The target is a bacterial transposase IS200-like domain-containing protein.

Target sequence: MGLEKTFHNVYNTHYHIVFPVKYRKVLLTDEIPLAIKDIAQEIGLRYDIDFEKIGTDGNHIHLLASFPPKLGGSDVVRIFKSITAKQLFLRFPALKKELWGGEFWADGFYLATVSERGNWRMVERYVSSQGKTTNESQLRLL

Starting minibinder sequence: DEERERQERRNFDENVAEGAKRLQRGDRPEALRQYIEMLEFILPYYTSPAVRRYGRDFIARLRQ

Backbone model:
Amino acid sequence: MGLEKTFHNVYNTHYHIVFPVKYRKVLLTDEIPLAIKDIAQEIGLRYDIDFEKIGTDGNHIHLLASFPPKLGGSDVVRIFKSITAKQLFLRFPALKKELWGGEFWADGFYLATVSERGNWRMVERYVSSQGKTTNESQLRLL
Amino acid sequence: DEERERQERRNFDENVAEGAKRLQRGDRPEALRQYIEMLEFILPYYTSPAVRRYGRDFIARLRQ
Repeated sequence: MGLEKTFHNVYNTHYHIVFPVKYRKVLLTDEIPLAIKDIAQEIGLRYDIDFEKIGTDGNHIHLLASFPPKLGGSDVVRIFKSITAKQLFLRFPALKKELWGGEFWADGFYLATVSERGNWRMVERYVSSQGKTTNESQLRLL
Repeated sequence: DEERERQERRNFDENVAEGAKRLQRGDRPEALRQYIEMLEFILPYYTSPAVRRYGRDFIARLRQ
């Protein structure tokens, strides 16, 4: 990971973030993971957030992200959840049948900073614990 | 290391605080169940044994 520039700051702190779909429903299937990656790119451009890796495994999502110091990790999670949920319900109205309350994501999340050593273990843990191989979000982490 | 443990405990406590807000506003039996299940889902991601133990004990008390 290199330094990223802003007007007045460089940021090099990277965060591993994990949270499940509401009720742990297995909804991150078919077109939805790609839609999330599209939406995340827009969020990144608007808020100056680098979503370096996005991995999904059925009922939860992993993010590796970096962002300016003025944003807190909780703020980034709230922004991501709010915008992705809104856009997913708009793009896939049938989701309302599964998620009556209008919430796509659960309320909680895991968040920690990552060291260089932790990045590879995070990818390995994601893949092995879910029994799936995701393609582009994991193998470029190193 | 102690800094990572502090970060993880702070994050866990944040989840506790957020869940408490939802319990005050929602259908309490279902909200409590969803809160417990969410905490159980994220708990294994914590690397600190102390934070994991604290979280397990907290969840156990919620179920009582």

Every structure and binding outcome here is a computed prediction, and none has been measured.

## Round 1: position 8

The substitution is E8->S, in the binder's first helix, where the glutamate hydrogen bonds to target Y110 and lies against it. Predicted binding is improved, and this variant becomes the working design.

S8 rests against target A112 instead. Elsewhere, the backbone of binder E3 gains a hydrogen bond to target T113, while binder E14 loses one to target S74. A small side chain may let the helix settle more comfortably against this target strand.

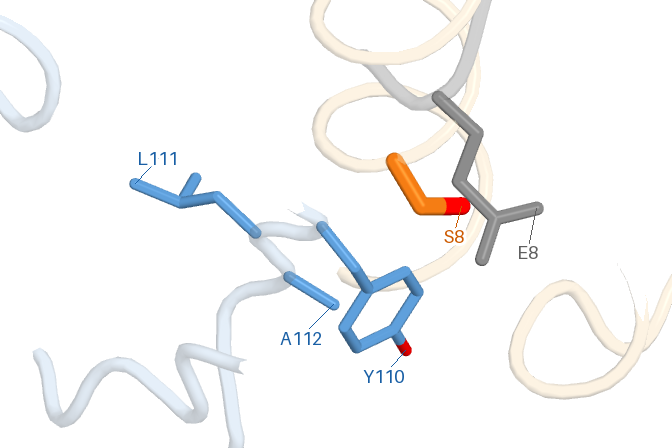
E8->S beside target Y110, L111 and A112, with the old side chain gray, the new one orange and target residues blue. Only one of the repeated predictions is pictured each time, with dashes for its possible hydrogen bonds; the text counts only contacts that most of the models share.

## Round 2: positions 4, 7 and 45

This round combines R4->A, Q7->M and Y45->I. R4 touches target A112 and T113, and Q7 touches L111 and T113. In the second helix, Y45 lies against target V18, H62 and Y110 and hydrogen bonds to H62.

Predicted binding is sharply reduced, and no reliable placement of the binder emerges. Isoleucine may cover less of the target than a ring does, but any of the three substitutions could be responsible.

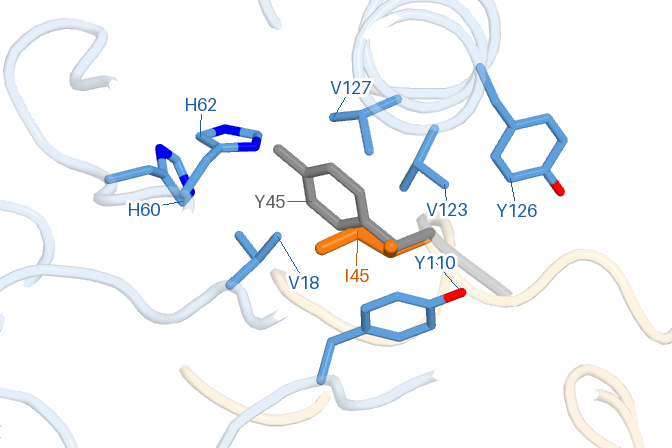
Y45->I near target V18, H60, H62 and Y110.

## Round 3: position 37

E37->N alters a second-helix glutamate that lies along target R24 and forms a salt bridge with it. The result is a large reduction in predicted binding.

N37 only grazes R24, and the binder shifts. Asparagine is both uncharged and one carbon shorter than glutamate, and the weakened contact suggests that it lacks the reach needed here.

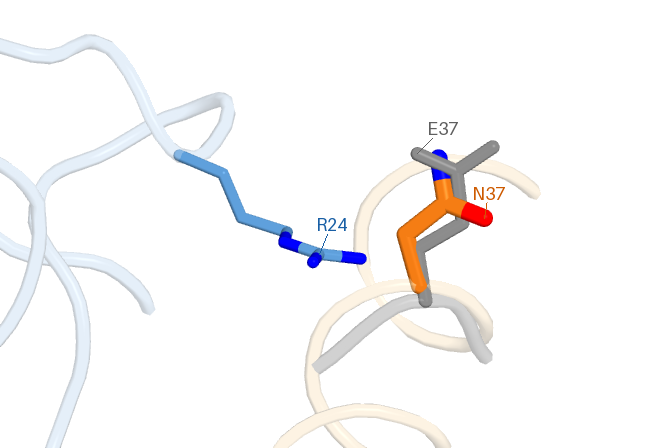
E37->N next to target R24.

## Round 4: positions 7, 41 and 45

Here Q7->K, F41->I and Y45->F are made together. Q7 touches target L111 and T113, and F41 sits against P20, R24 and H60. Y45 covers target V18, H62 and Y110, with a hydrogen bond to H62. Predicted binding is improved, so all three enter the working design alongside S8.

K7 adds contact with target A112, and I41 keeps the neighbors that phenylalanine had. F45 retains the ring contacts, loses the bond to H62 and gains a backbone hydrogen bond with target Y110. Binder E40 also forms a salt bridge with target R24. The nonpolar side chains may fit together better, though no single substitution can be credited.

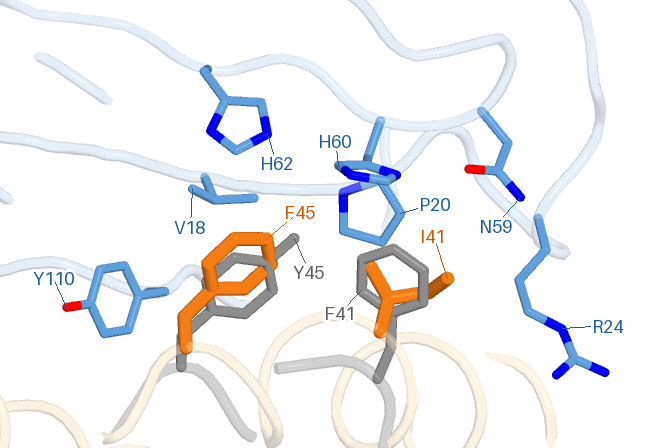
Y45->F and F41->I among target V18, P20, R24, H60, H62 and Y110.

## Round 5: position 35

Y35->F removes the hydroxyl from a second-helix ring that rests against target D107. Predicted binding is greatly reduced, leaving the binder without a dependable position.

A hydroxyl plausibly suits the surroundings of an aspartate better than a bare ring does. However, Y35 shows no hydrogen bond to the target, so its contacts do not explain the size of the loss.

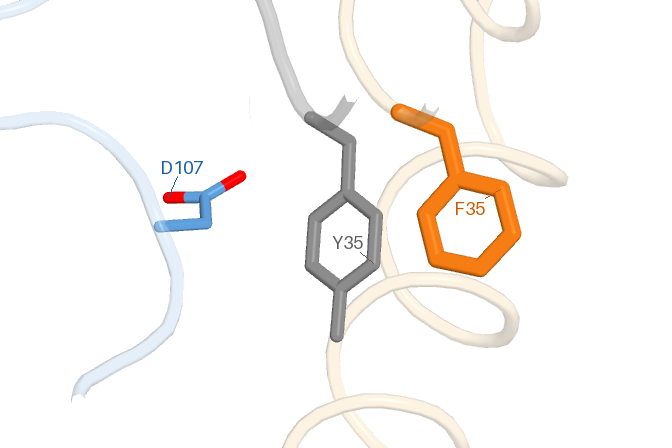
Y35->F near target D107, with the variant overlaid on the earlier design's pose.

## Round 6: positions 4, 37 and 40

The substitutions are R4->W, E37->L and E40->Q. R4 now only brushes target Y110, A112, T113, M122 and Y126. E37 lies against target Y23 and R24, and both glutamates form salt bridges with R24.

Predicted binding is reduced by a wide margin. The binder adopts a different pose, with W4 against target F89, K96 and G102, L37 against K70 and L71, and Q40 making no consistent contact. Removing both acids may release the hold on R24, or the new hydrophobic groups may favor another surface.

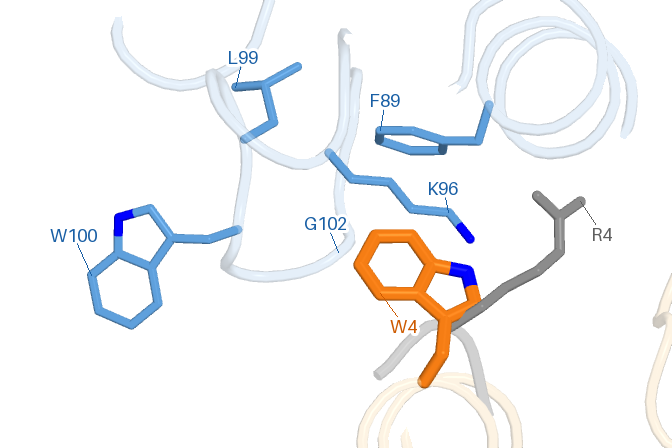
R4->W near target F89, K96 and G102, with the old binder overlaid on the new pose.

## Round 7: position 11

N11->E changes a first-helix asparagine that hydrogen bonds to the backbone of target F109 and L111 and lies against Y110 and L111. This brings a steep reduction in predicted binding, with no well-defined complex.

An asparagine amide can both donate and accept hydrogen bonds, which suits exposed backbone. Charged glutamate can only accept them and is longer, so it probably cannot reproduce the arrangement.

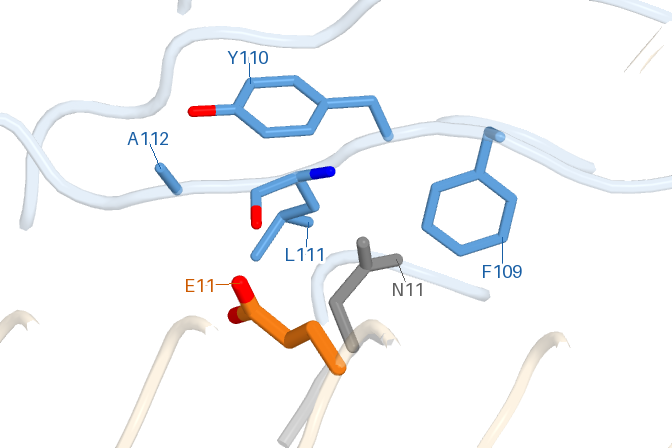
N11->E beside target F109, Y110 and L111, with the variant overlaid on the earlier design's pose.

## Round 8: positions 4, 22 and 42

R4->Y, R22->V and I42->L are tested together. R4 makes only glancing contacts around target A112 and T113, R22 lies against D107 in a salt bridge, and I42 touches Y110.

Predicted binding is strongly reduced, and the binder's placement becomes uncertain. Valine cannot pair with D107, which is one plausible cause, but the new ring at 4 or the altered branching at 42 could also matter.

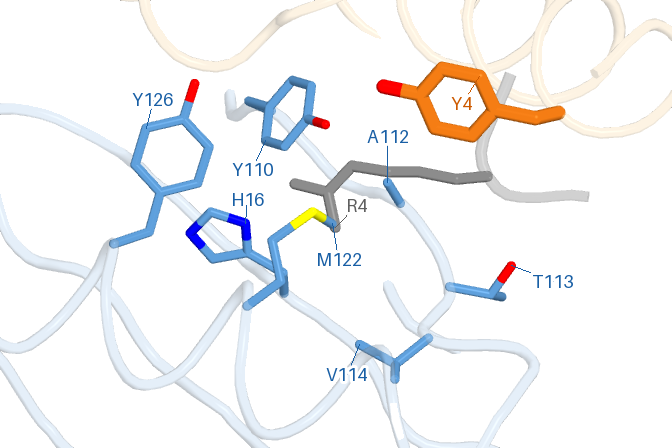
R4->Y near target Y110, A112, T113, M122 and Y126, with the variant overlaid on the earlier design's pose.

## Round 9: position 3

E3->H replaces a residue near the binder's N terminus that just reaches target T113. Predicted binding is essentially unchanged, and the working design keeps E3.

H3 makes the same faint contact. This side chain appears too peripheral for its charge or shape to count for much.

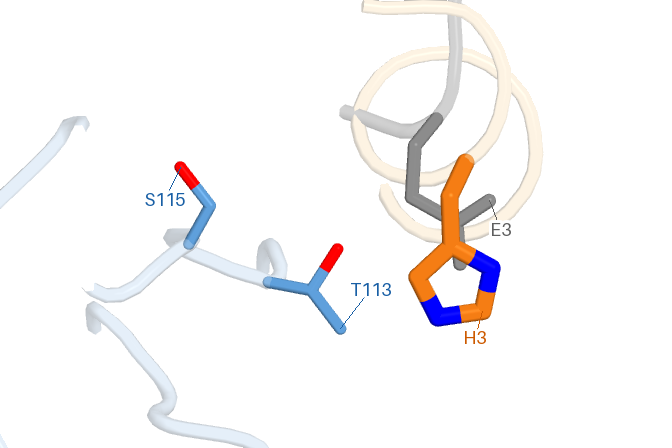
E3->H near target T113 and S115.

## Round 10: position 38

M38->I changes a second-helix methionine that nestles against target P20, A106, D107 and G108. Predicted binding is heavily reduced, and no convincing bound arrangement is found.

Both residues are hydrophobic, so shape is the likely issue. Methionine is long and flexible enough to follow a loop's surface, whereas isoleucine is shorter and carries its bulk close to the helix.

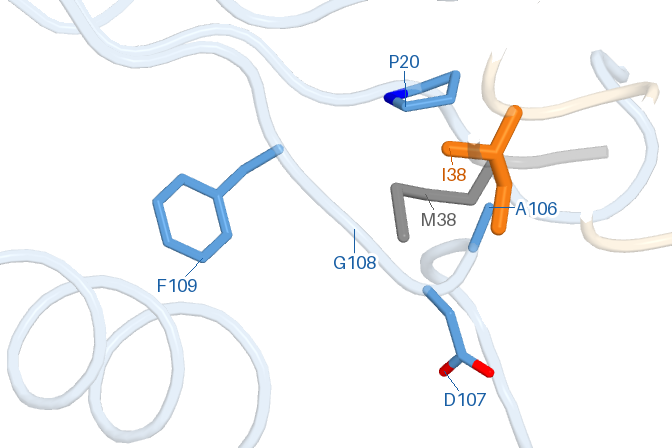
M38->I beside target P20, A106, D107 and G108.

## Round 11: position 7

The substitution K7->R exchanges a lysine lying across target L111, A112 and T113 for another long, basic residue. There is no appreciable change in predicted binding, and K7 stays.

R7 touches L111 and T113 but not A112, while the backbone of binder E3 hydrogen bonds to T113. Either side chain seems able to lay its carbon stem along the strand.

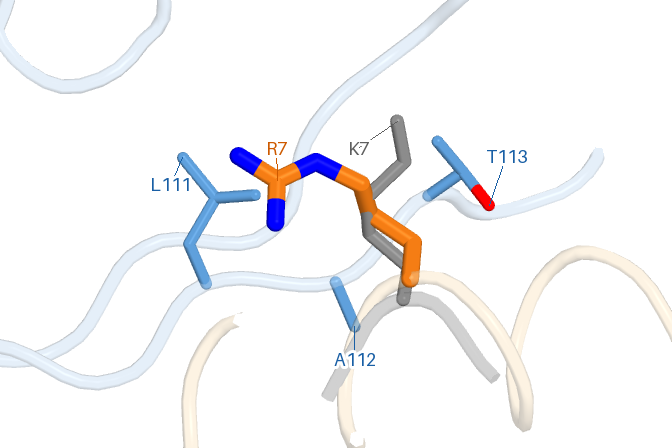
K7->R along target L111, A112 and T113.

## Round 12: position 11

N11->F puts an aromatic ring in place of the amide that bonds to the backbone of target F109 and L111. Predicted binding is drastically reduced, with no trustworthy pose.

Phenylalanine cannot supply those hydrogen bonds and needs more room. Together with N11->E, this suggests that the site requires a compact group with the right donor and acceptor geometry.

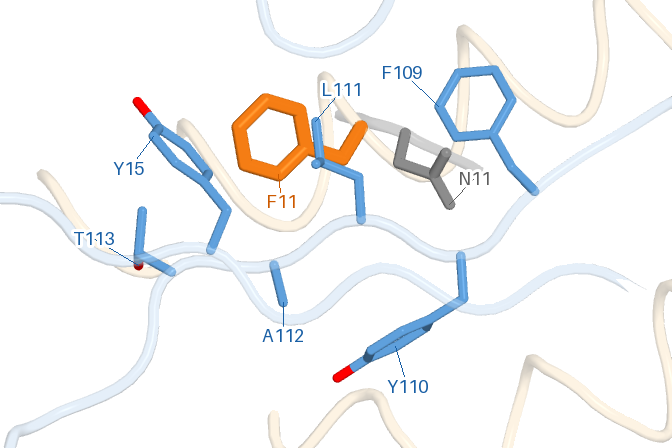
N11->F beside target F109, Y110, L111 and A112.

## Round 13: positions 8, 34 and 37

This round joins S8->K, Q34->G and E37->N. S8 touches target A112, while Q34 lies against K22 and Y23 and hydrogen bonds to D107. E37 contacts target Y23 and forms its salt bridge with R24.

A large reduction in predicted binding follows, and the complex is no longer well defined. E37->N was already costly alone in round 3. Glycine also removes the side chain at 34 and tends to weaken helices, and lysine may crowd position 8, but their contributions cannot be separated.

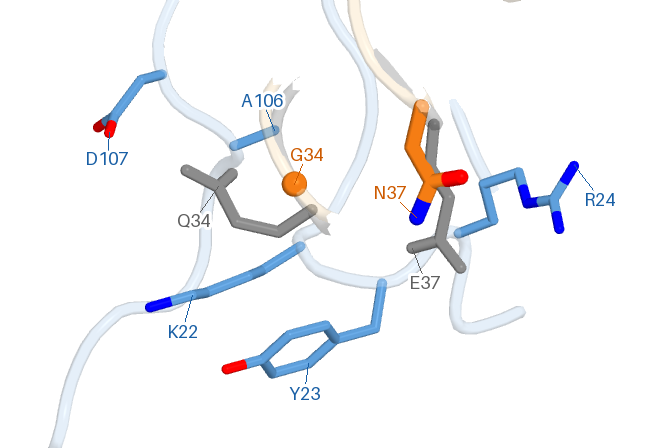
Q34->G and E37->N near target K22, Y23, R24 and D107, with the variant overlaid on the earlier design's pose.

## Round 14: position 3

E3->Q neutralizes the glutamate that skims target T113. Predicted binding remains about the same, so the substitution is not carried forward.

Q3 lightly touches target T13 and T113. As with histidine, the result suggests that little depends on this side chain.

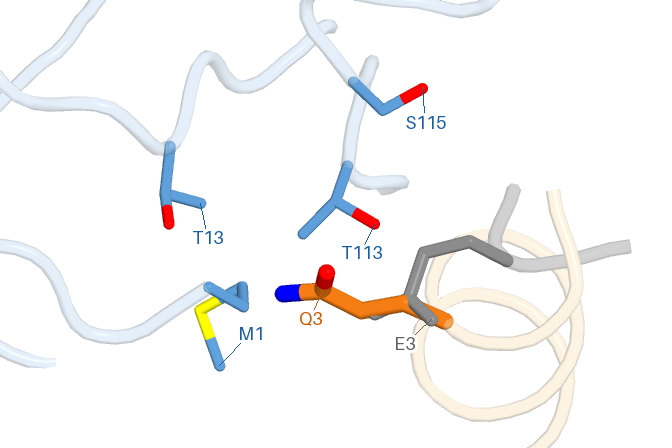
E3->Q near target T13 and T113.

## Round 15: positions 8, 38 and 45

The substitutions are S8->Y, M38->Q and F45->Y. S8 sits against target A112, and M38 against P20 and A106 through G108. F45 covers target V18, H62 and Y110, with a backbone hydrogen bond to Y110.

Predicted binding is much reduced, and the binder has no clear placement. Tyrosine at 45 supported binding in the earlier predictions, so bulk at 8 or polarity at 38 may be the likelier cause, although neither is isolated.

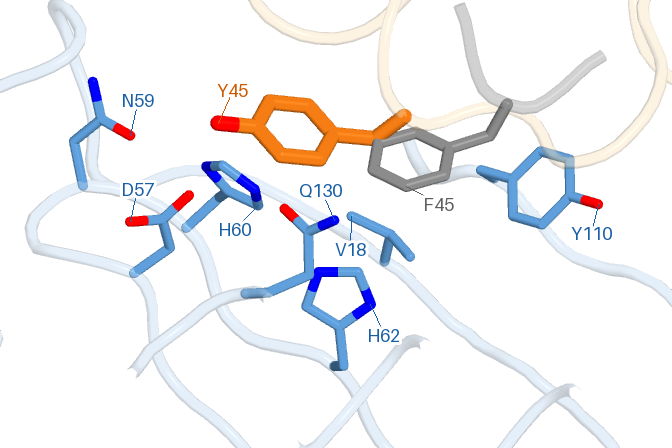
F45->Y near target V18, H60, H62 and Y110, with the variant overlaid on the earlier design's pose.

## Round 16: positions 15, 22 and 45

N15->M, R22->K and F45->Y come together. N15 hydrogen bonds to the backbone of target F109, R22 pairs with D107, and F45 rests on V18, H62 and Y110.

Predicted binding is severely reduced, without a credible pose. Methionine cannot replace the amide's hydrogen bond, and lysine keeps arginine's charge but has less reach. Either could contribute, as could the restored hydroxyl at 45.

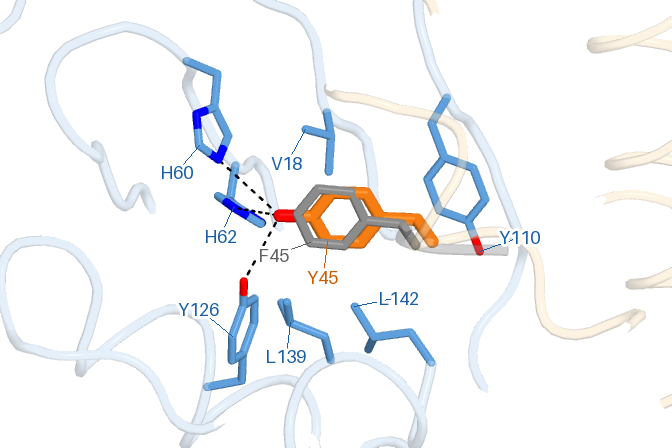
F45->Y beside target V18, H60, H62 and Y110.

## Round 17: positions 4, 37 and 38

Here the substitutions are R4->L, E37->M and M38->Y. R4 grazes the target around A112 and T113, E37 touches Y23 and pairs with R24, and M38 fits against P20 and A106 through G108.

Again predicted binding is greatly reduced, and the binder's position is unresolved. A rigid ring may fit poorly at 38, consistent with the sensitivity seen in round 10, but the other substitutions may share the blame.

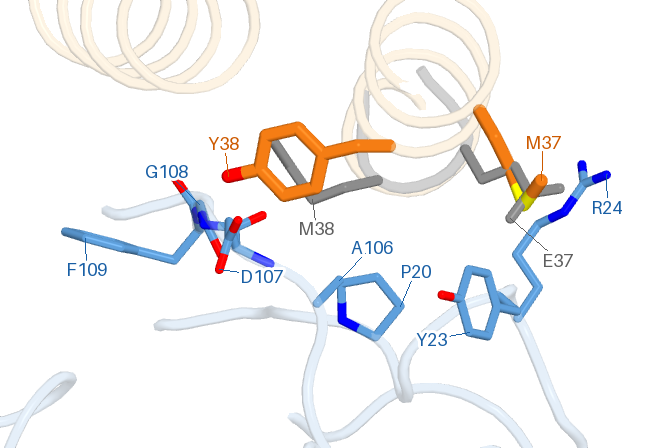
M38->Y and E37->M near target P20, Y23, R24 and D107, with the variant overlaid on the earlier design's pose.

## Round 18: position 37

E37->Q removes the charge from the residue that lies against target Y23 and R24 and forms a salt bridge with R24. Predicted binding is effectively unchanged, and the working design retains E37.

Q37 loses the salt bridge but still contacts both residues. Comparison with asparagine suggests that length matters more than charge here. That inference needs care, because round 3 preceded the salt bridge from binder E40 to target R24, which may now compensate.

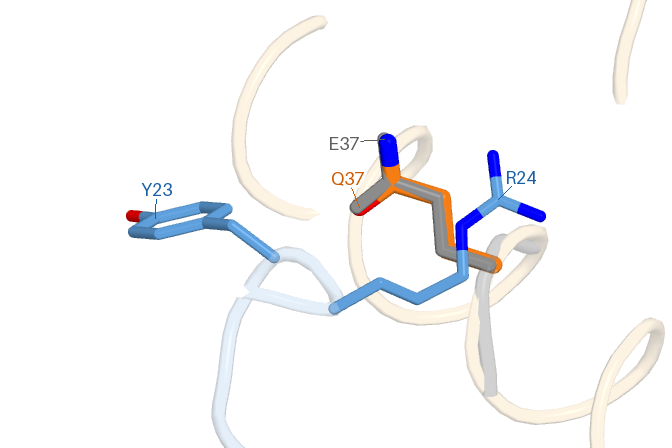
E37->Q beside target Y23 and R24.

## What the predictions favor

The best design is the working design from round 4, carrying E8->S, Q7->K, F41->I and Y45->F. Its predicted binding is greatly improved over the start, and its interface is modelled with confidence.

Final sequence: DEERERKSRRNFDENVAEGAKRLQRGDRPEALRQYIEMLEIILPFYTSPAVRRYGRDFIARLRQ

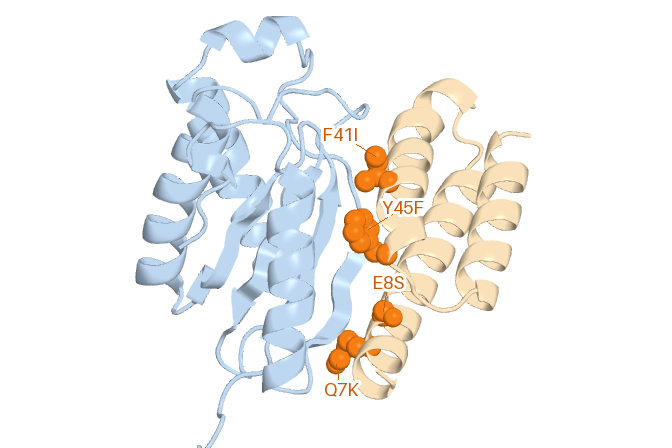
The final complex, with the target pale blue, the binder pale orange and side chains that differ from the start as orange spheres.

Along target F109 through T113, the predictions favor a first helix with small serine at 8, lysine or arginine at 7, and asparagines at 11 and 15 that bond to the target backbone. The evidence is direct for N11, while N15 was changed only in combination. Binder position 3 tolerates both alternatives tried.

On the second helix, they favor flexible methionine at 38 against target P20 and A106 through G108. Nonpolar I41, I42 and F45 cover the surface around target V18, P20, H60, H62 and Y110, with binder Y46 also touching Y110, though these choices were not tested singly.

Around target D107, the favored binder residues are R22 for a salt bridge, Q34 for a hydrogen bond and Y35 with its hydroxyl intact; only Y35 was tested alone. Target R24 is best met by glutamate or glutamine at 37, with E40 nearby.

The clearest things to avoid are glutamate or phenylalanine at 11, phenylalanine at 35, asparagine at 37 and isoleucine at 38. Several of these look conservative, yet each alone sharply reduces predicted binding.